The target is a universal stress protein from Algoriphagus, or possibly one domain of it: MYQKIALAIAFSPRIEALISETKRLVELFESELILIHVGKKTDELVQKLEGLVENAQLPKDRTKIIWKEGKPGKMILEACRDEKVDLLVAGALKMKVF

The starting binder is a nanobody (VHH): QVQLQESGGGLVQAGGSLRLSCAASGSTFSSYTMGWYRQAPGKQRELLASIIYDGSADYADSVKDRFTISRDNAKNTVYLQINSLKPEDTAVYYCNSRDPDNIFDPEEYWGQGTQVTVSS

This is the structural model for those sequences.
């Protein structure tokens, strides 16, 4: 089963829906959750992302946030390899099984 | 597909201000991440400011206190207010657009640029 699920997060209008659907998968499989964002790490965006985690009631004890800079596709896949992710969820609920 | 057109550049005295505009056409503007870049002759293009769908903005440290990005989703337009201009701000200013959700086939769209020239 999927022990580690990653969610590739972009700041788009779909972010809350994507988090909600990923939460259902995390609960179903009792997974660790890795949130991956590619972009400049700023205090404002960190607070925004932490607020989204809190508001969605994601399991903080099993949720890790990874910030990367670079080309999004490359950096997301690199983070997935490094963290040994089983399932990647990205925009529009696209999923990649590893 | 997005087409971007910058305007509002020109010649301005040091200490002056300009408001740059970028009109977008084609695809949905309101969900896209928009940005402003500049490129001076012989230098690399640098990111100045970006703004996400809900109006949250980020700035390069070099311009944070003088530049303000904003967007008007009803008019499909992003703005850059550039204040307290210095001769070193002389550059071509470019508008950029991208779909933040398209991580595996990223397309960026660029305008043709608008010249800003700051004289002493």
């Amino acid at each position: 089963m999927y022990q580690k699920i990653a969610l590739a997060i972009a700041f788009s209008p779909r972010i809350e829906a994507l988090i909600s659907e990923t939460k259902r998968l995390v609960e179903l499989f009792e997974s660790e959750l890795i949130l991956i964002h590619v972009g400049k790490k700023t205090d404002e965006l960190v607070q925004k992302l932490e607020g989204l985690v809190e508001n969605a009631q994601l399991p903080k004890d099993r949720t890790k946030i990874i910030w990367k800079e670079g080309k999004p596709g490359k950096m997301i896949l690199e983070a997935c390899r490094d963290e040994k992710v089983d399932l990647l969820v990205a925009g529009a609920l696209k999923m990649k099984v590893f | 597909q997005v087409q971007l057109q910058e305007s509002g550049g020109g010649l301005v005295q040091a200490g002056g201000s300009l408001r740059l505009s970028c009109a977008a056409s084609g695809s949905t503007f309101s969900s896209y991440t928009m940005g402003w870049y500049r490129q001076a002759p012989g230098k690399q293009r640098e990111l100045l400011a970006s703004i996400i769908y809900d109006g949250s903005a980020d700035y390069a440290d070099s311009v944070k206190d003088r530049f303000t990005i904003s967007r008007d989703n009803a008019k499909n337009t992003v703005y850059l207010q550039i204040n307290s201009l210095k001769p070193e701000d002389t550059a071509v200013y470019y508008c950029n657009s991208r779909d933040p959700d398209n991580i595996f086939d990223p397309e960026e769209y660029w305008g043709q640029g608008t010249q800003v020239t700051v004289s002493s």

The site includes a target loop from Ile9 to Pro13 with Arg14 just beyond, a stretch from Lys40 to Lys48, and a largely nonpolar patch formed by helix residues Pro72, Gly73, Ile76 and Leu77 and strand residues Ala8, Leu88 and Ala90.

All structures and binding outcomes here are computed, and none has been measured. Numbering is sequential along each chain, not by an antibody scheme. Mutated residues belong to the binder, and the partners they touch belong to the target. Each variant is made from, and compared with, the current lead, initially the starting nanobody.

Q: In CDR3, Pro100 touches Ser12, and Ile103 rests against Ala8, Pro72 and Ile76. Could P100D/I103T give the binder a tighter hold?

A: No, the predicted hold stays similar, and the lead is unchanged. Asp100 meets Ala10, and Thr103 trades nonpolar packing for a hydrogen bond to the Gly91 backbone. The binder's Phe104 and Pro106 pick up contacts at Gly73, Ile76 and Pro72, which may offset the lost packing.

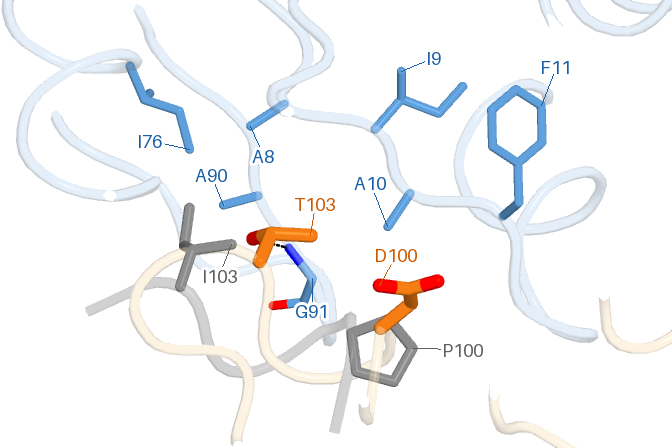
P100D/I103T near target Ala10, Ile76 and Gly91, with old side chains gray, new ones orange and target residues blue. In every panel, a dashed line is a polar contact in that particular model; the text follows the consensus of the predictions, so the two can differ.

Q: In CDR2, Ile52 lies against Phe11 and Lys48, and Tyr53 covers Phe11, Ser12 and Pro13. Say we engineer in I52P/Y53D. Gain, loss or no real change?

A: A predicted loss, with no reliable placement on the target. Proline may distort CDR2, and aspartate is a poor substitute for a ring on this surface, but their effects cannot be separated.

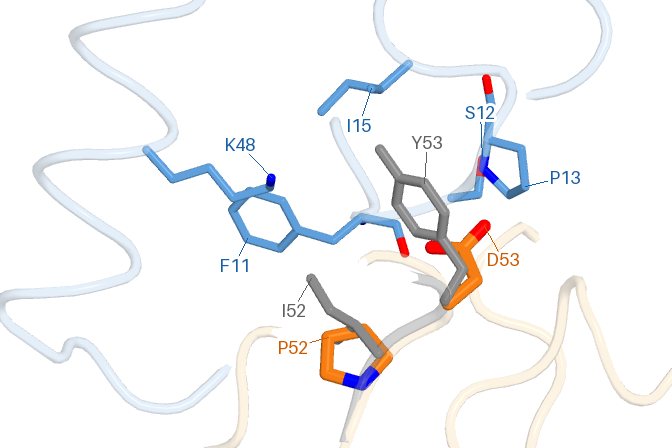
I52P/Y53D laid onto the earlier design's pose, near target Phe11, Ser12, Pro13 and Lys48.

Q: Thr33 in CDR1 grazes Phe11, while Asp101 in CDR3 hydrogen-bonds to Ser12 and forms a salt bridge with Arg14. Is the binder improved by T33K/D101S?

A: It appears not; predicted binding worsens, and the complex becomes uncertain. Serine cannot supply the charge that pairs with Arg14, though a long, charged lysine near Phe11 could also be responsible.

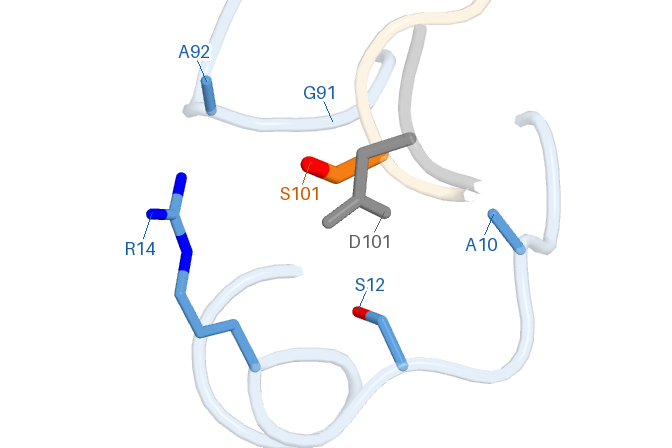
D101S beside target Ala10, Ser12 and Arg14.

Q: Ser31 in CDR1 touches Pro13. Should I expect S31L to leave binding intact, or change it?

A: Expect a change for the worse. No dependable binding geometry emerges, so there are no new contacts to read. Leucine may be too bulky for the space beside Pro13.

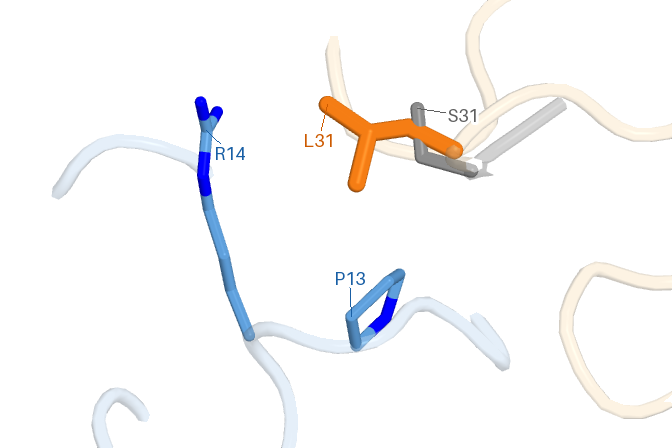
S31L next to target Pro13 and Arg14.

Q: Tyr53 spans Phe11, Ser12 and Pro13. Could Y53I tighten the hold?

A: No, the predicted hold is looser, and where the binder sits is unclear. Isoleucine is hydrophobic but branched, so this loop probably favors the broad, flat face of a ring.

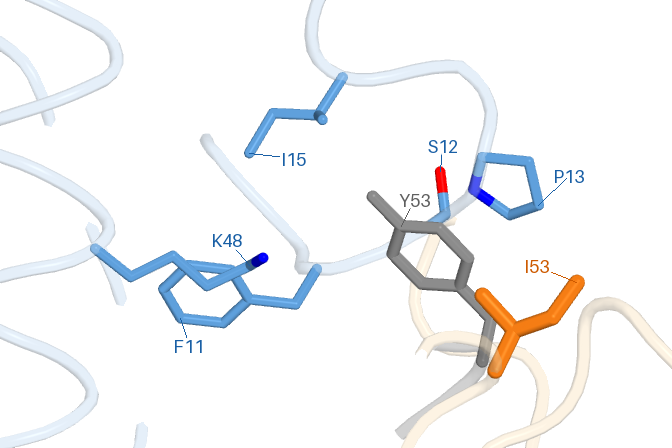
Y53I laid onto the earlier design's pose, beside target Phe11, Ser12 and Pro13.

Q: Ser31 touches Pro13, and Asp54 in CDR2 forms a salt bridge with Lys48. Say we introduce S31G/D54F. Which way does binding go?

A: A predicted gain, and this variant becomes the current lead. Gly31 only brushes Ser12 and Pro13, while Phe54 lies against Phe11, Ser12 and Lys48. The binder's Asp58 gains a salt bridge to Lys40, although its Ile52 and Tyr53 give up some contacts. Burying a ring may be worth more than the old charge pair, but either mutation could contribute.

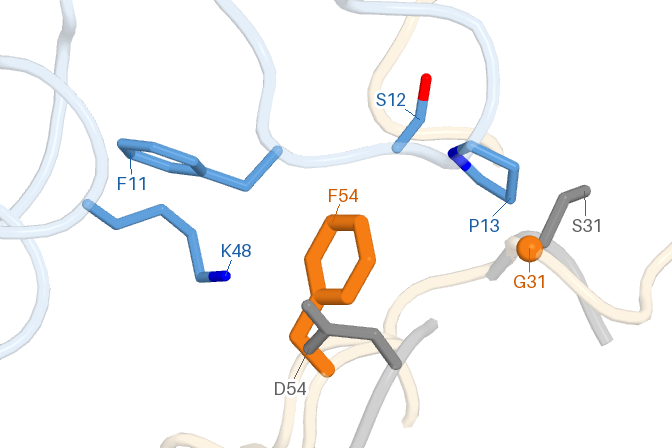
S31G/D54F with target Phe11, Ser12, Pro13 and Lys48.

Q: In this lead, Ile103 touches Pro72, Ile76 and Ala90, and its backbone hydrogen-bonds to that of Gly73. Is the binder improved by I103F?

A: It appears so, by a large predicted margin, and I103F is carried forward. Phe103 keeps all those interactions and also reaches Ala8, Ile9 and Ala10. The ring likely fills a nonpolar hollow that isoleucine leaves partly empty.

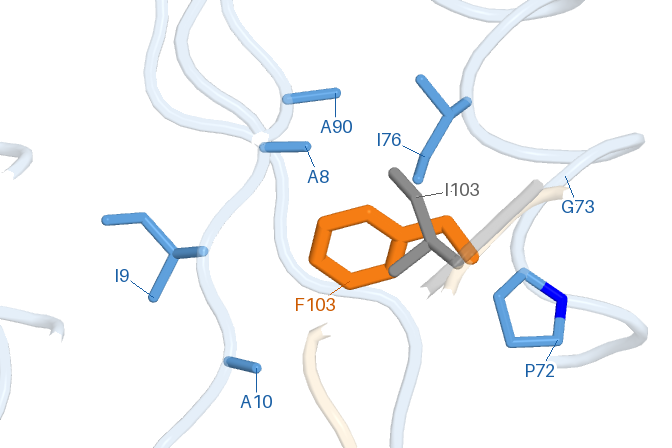
I103F among target Ala8, Ile9, Ala10, Pro72, Ile76 and Ala90.

Q: Ser56 in CDR2 hydrogen-bonds to Glu44, and Phe104 in CDR3 nestles against Gly73, Ile76, Leu77 and Leu88. Should I expect S56E/F104Y to preserve binding or alter it?

A: Expect a large change for the worse. Glu56 hydrogen-bonds to Thr42 and touches Glu44 and Leu45, but brings its negative charge close to Glu44. Tyr104 keeps only Leu77, and the binder's Phe103 loses Ile9 and its bond to Gly73. Charge repulsion and a hydroxyl in a greasy patch are both plausible causes.

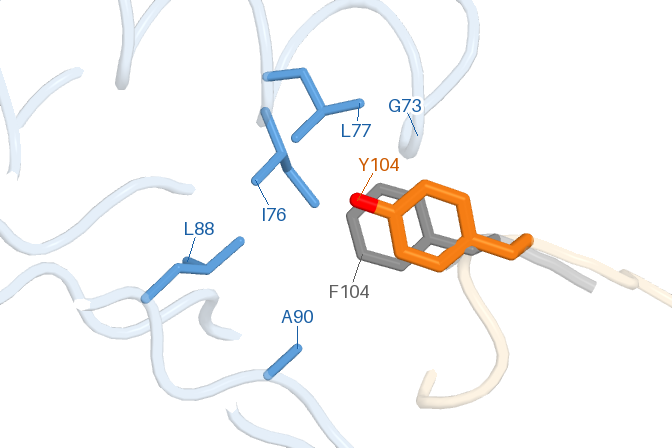
F104Y with target Gly73, Ile76, Leu77 and Leu88.

Q: Gly31 skims Ser12 and Pro13, and Phe103 reaches from Ala8, Ile9 and Ala10 across to Pro72, Ile76 and Ala90. Could G31A/F103I give a tighter hold?

A: No, a looser hold is predicted. Ala31 touches Pro13 and the binder's Asp101 meets Gly91, but Ile103 loses Ala8 through Ala10 and the backbone bond to Gly73. This undoes the favorable I103F, which is the likeliest explanation; alanine's own effect is unknown.

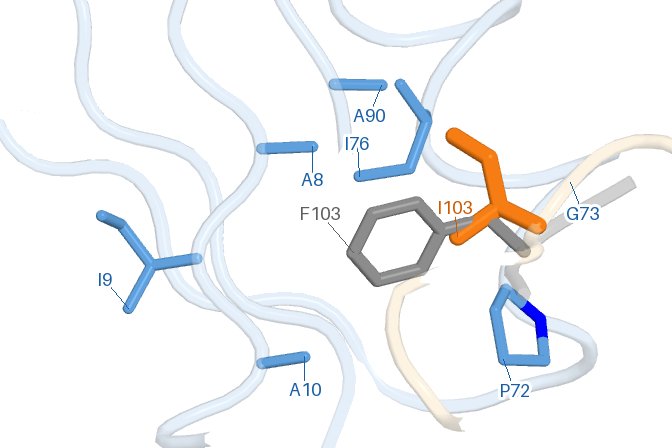
F103I among target Ala8, Ile9, Ala10, Pro72, Ile76 and Ala90.

Q: Tyr53 now rests on Pro13, and Asn102 in CDR3 has only a glancing contact with Lys94. Say we make Y53R/N102L. Gain, loss or neither?

A: A large predicted loss. Arg53 lies along Phe11, Ser12 and Pro13 and hydrogen-bonds to the backbone of the first two, while Leu102 finds no lasting partner. The binder gains contacts with Leu45 and Gly91, but its Phe54 loses Ser12, its Ser56 loses the Glu44 bond and its Phe103 loses Ile9. The contacts do not clearly explain so large a drop, or which mutation causes it.

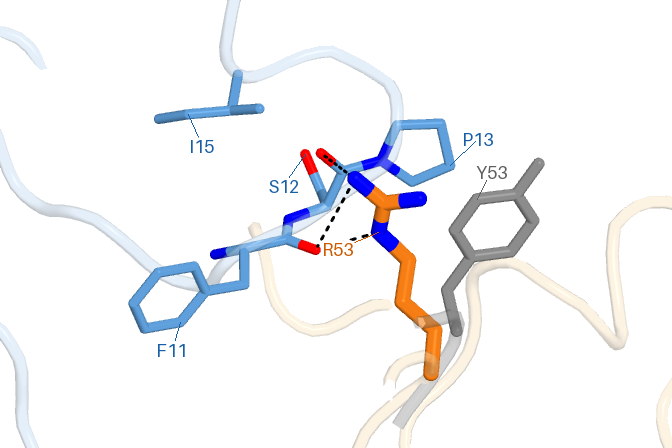
Y53R beside target Phe11, Ser12 and Pro13.

Q: Ser56 bonds to Glu44, and Phe104 covers Gly73, Ile76, Leu77 and Leu88. Is the binder improved by S56D/F104L?

A: It appears not; predicted binding worsens sharply. Asp56 touches Leu45 but puts like charge near Glu44, and Leu104 leaves the patch, merely grazing Lys96. The binder also loses its Ile52 contact with Phe11, Phe103 contact with Ile9 and Asp58 bridge to Lys40. Leucine may not fill the ring's place, though the acid again confounds the result.

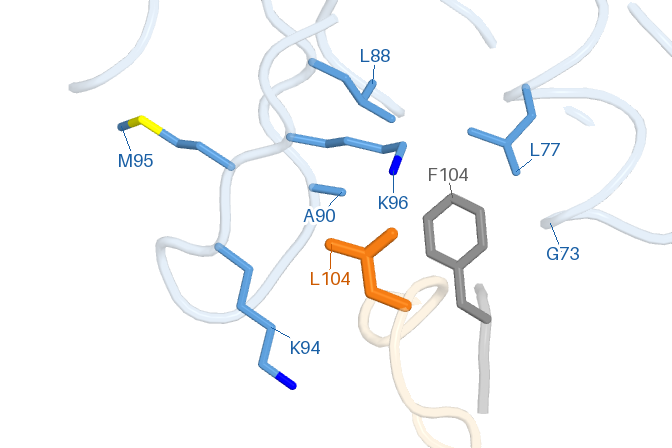
F104L with target Leu77, Leu88 and Lys96.

Q: Asp58 in CDR2 forms a salt bridge with Lys40, and Phe104 occupies the patch around Leu77 and Leu88. Should I expect D58S/F104P to leave binding intact?

A: No, expect it to be much worse. Ser58 only just reaches Lys40, and Pro104 makes just a backbone hydrogen bond with Gly73. The binder's Phe103 shifts toward Leu77 and Leu88, abandoning Ala8, Ile9 and Ala10. Apparently one ring cannot cover both areas, and the lost salt bridge may add to the cost.

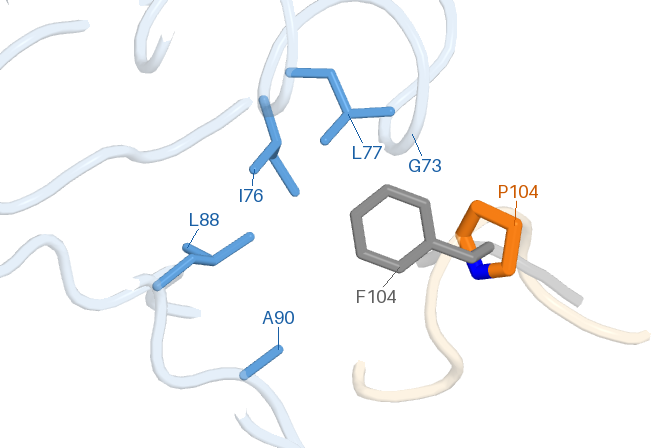
F104P near target Gly73, Ile76, Leu77 and Leu88.

Q: Ile52 touches Phe11, and Ser56 hydrogen-bonds to Glu44. Could I52M/S56Y strengthen the hold?

A: Yes, a tighter hold is predicted, making this the current lead. Met52 touches both Phe11 and Leu45, while Tyr56 hydrogen-bonds to Thr42 and lies against Glu44 and Leu45. Small shifts elsewhere include the binder's Tyr53 regaining Phe11. The pair probably helps by covering Leu45 without adding charge beside Glu44, though neither mutation is tested alone.

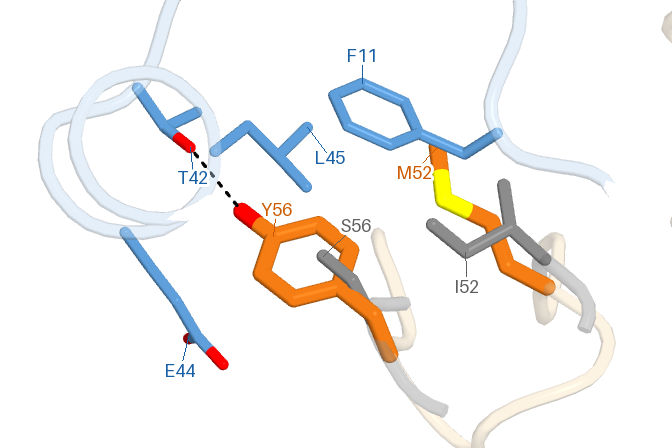
I52M/S56Y with target Phe11, Thr42, Glu44 and Leu45.

Q: Thr28 in CDR1 has no persistent contact with the target. Say we engineer in T28I. Gain, loss or no real change?

A: No real change is predicted, so the lead keeps threonine. Ile28 also finds no partner, presumably because it lies too far from the interface.

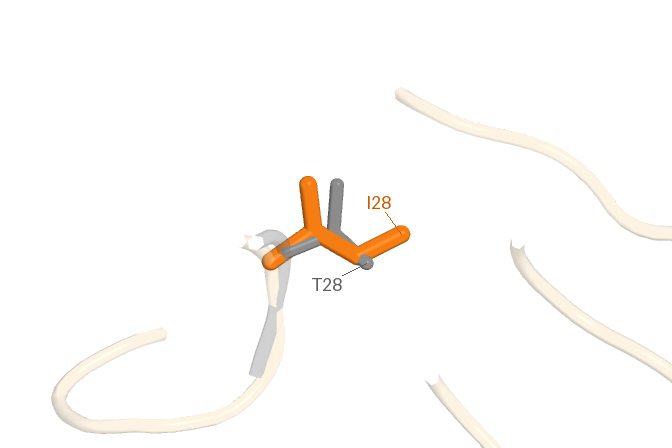
T28I, with no target residue close enough to be drawn.

Q: Phe54 sits against Phe11 and Lys48. Is the binder improved by F54L?

A: It appears not; predicted binding weakens. Leu54 scarcely reaches either partner. The binder's Tyr53 loses Phe11 and Ser12 and its Tyr56 loses the Thr42 bond, despite new contacts elsewhere with Ala10, Lys40 and Lys96. The ring seems both to fill this space and to steady its CDR2 neighbors.

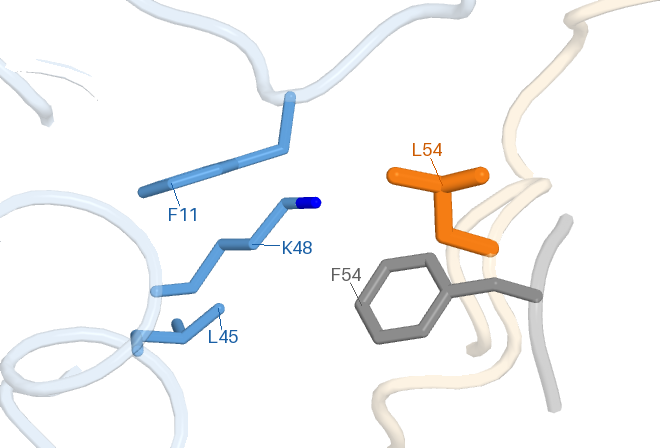
F54L near target Phe11, Leu45 and Lys48.

Q: Asp101 hydrogen-bonds to Ser12 and lies against Arg14, forming a salt bridge. Should I expect D101G to leave binding intact, or change it?

A: Expect a change for the worse. Gly101 makes only faint contact with Ala10 and Arg14. Losing the carboxylate's polar interactions is the likely cause, consistent with the earlier variant containing D101S.

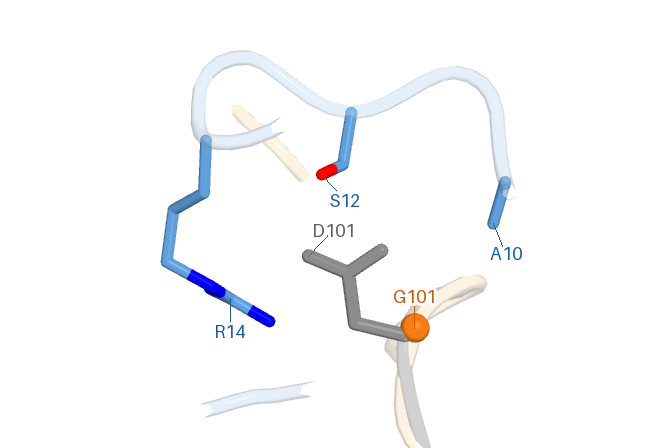
D101G beside target Ala10, Ser12 and Arg14.

Q: Tyr53 again covers Phe11, Ser12 and Pro13. Could Y53F give a tighter hold?

A: No, the predicted hold stays similar, and the lead keeps tyrosine. Phe53 touches the same residues, suggesting that the ring matters and the hydroxyl is dispensable.

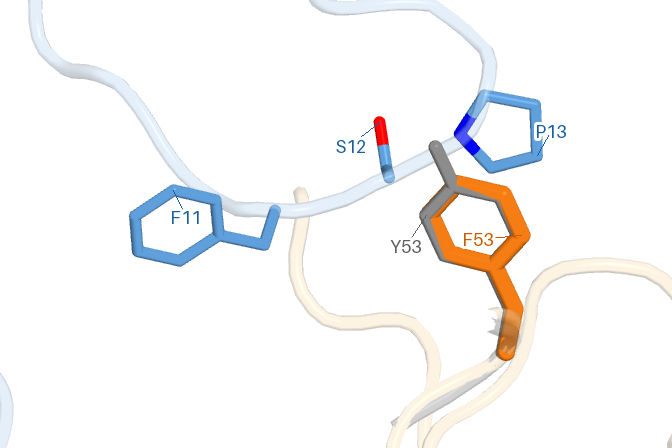
Y53F against target Phe11, Ser12 and Pro13.

The best design carries S31G/I52M/D54F/S56Y/I103F. Its modelled interface is confident, and it is predicted to bind far better than the starting nanobody: QVQLQESGGGLVQAGGSLRLSCAASGSTFSGYTMGWYRQAPGKQRELLASIMYFGYADYADSVKDRFTISRDNAKNTVYLQINSLKPEDTAVYYCNSRDPDNFFDPEEYWGQGTQVTVSS

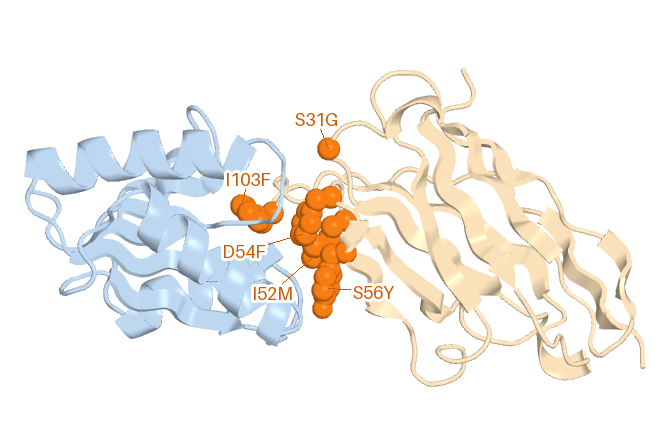
The whole final complex, target pale blue and binder pale orange, with side chains that differ from the start as orange spheres.

For this target, the predictions favor two neighboring phenylalanines in CDR3. The binder's Phe103 fills the hollow from target Ala8 through Ala10 to Pro72, Ile76 and Ala90, and gives the clearest single gain. Its Phe104 covers target Gly73, Ile76, Leu77 and Leu88. Variants with tyrosine, leucine or proline at 104 all fare far worse, though each carries a second mutation.

Around target Phe11, the predictions favor aromatic rings in CDR2: tyrosine or phenylalanine at binder position 53 and phenylalanine at 54, where isoleucine and leucine respectively fall short. Met52 and Tyr56, as a pair, extend the binder's coverage to target Leu45 and Thr42.

Acids are favored where they meet a positive charge: the binder's Asp101, joined by Asp99 in the final design, at target Arg14, and probably its Asp58 at Lys40. The predictions argue against a bulky residue at binder position 31, against losing the ring at 53 and, less certainly, against an acid at 56 beside target Glu44.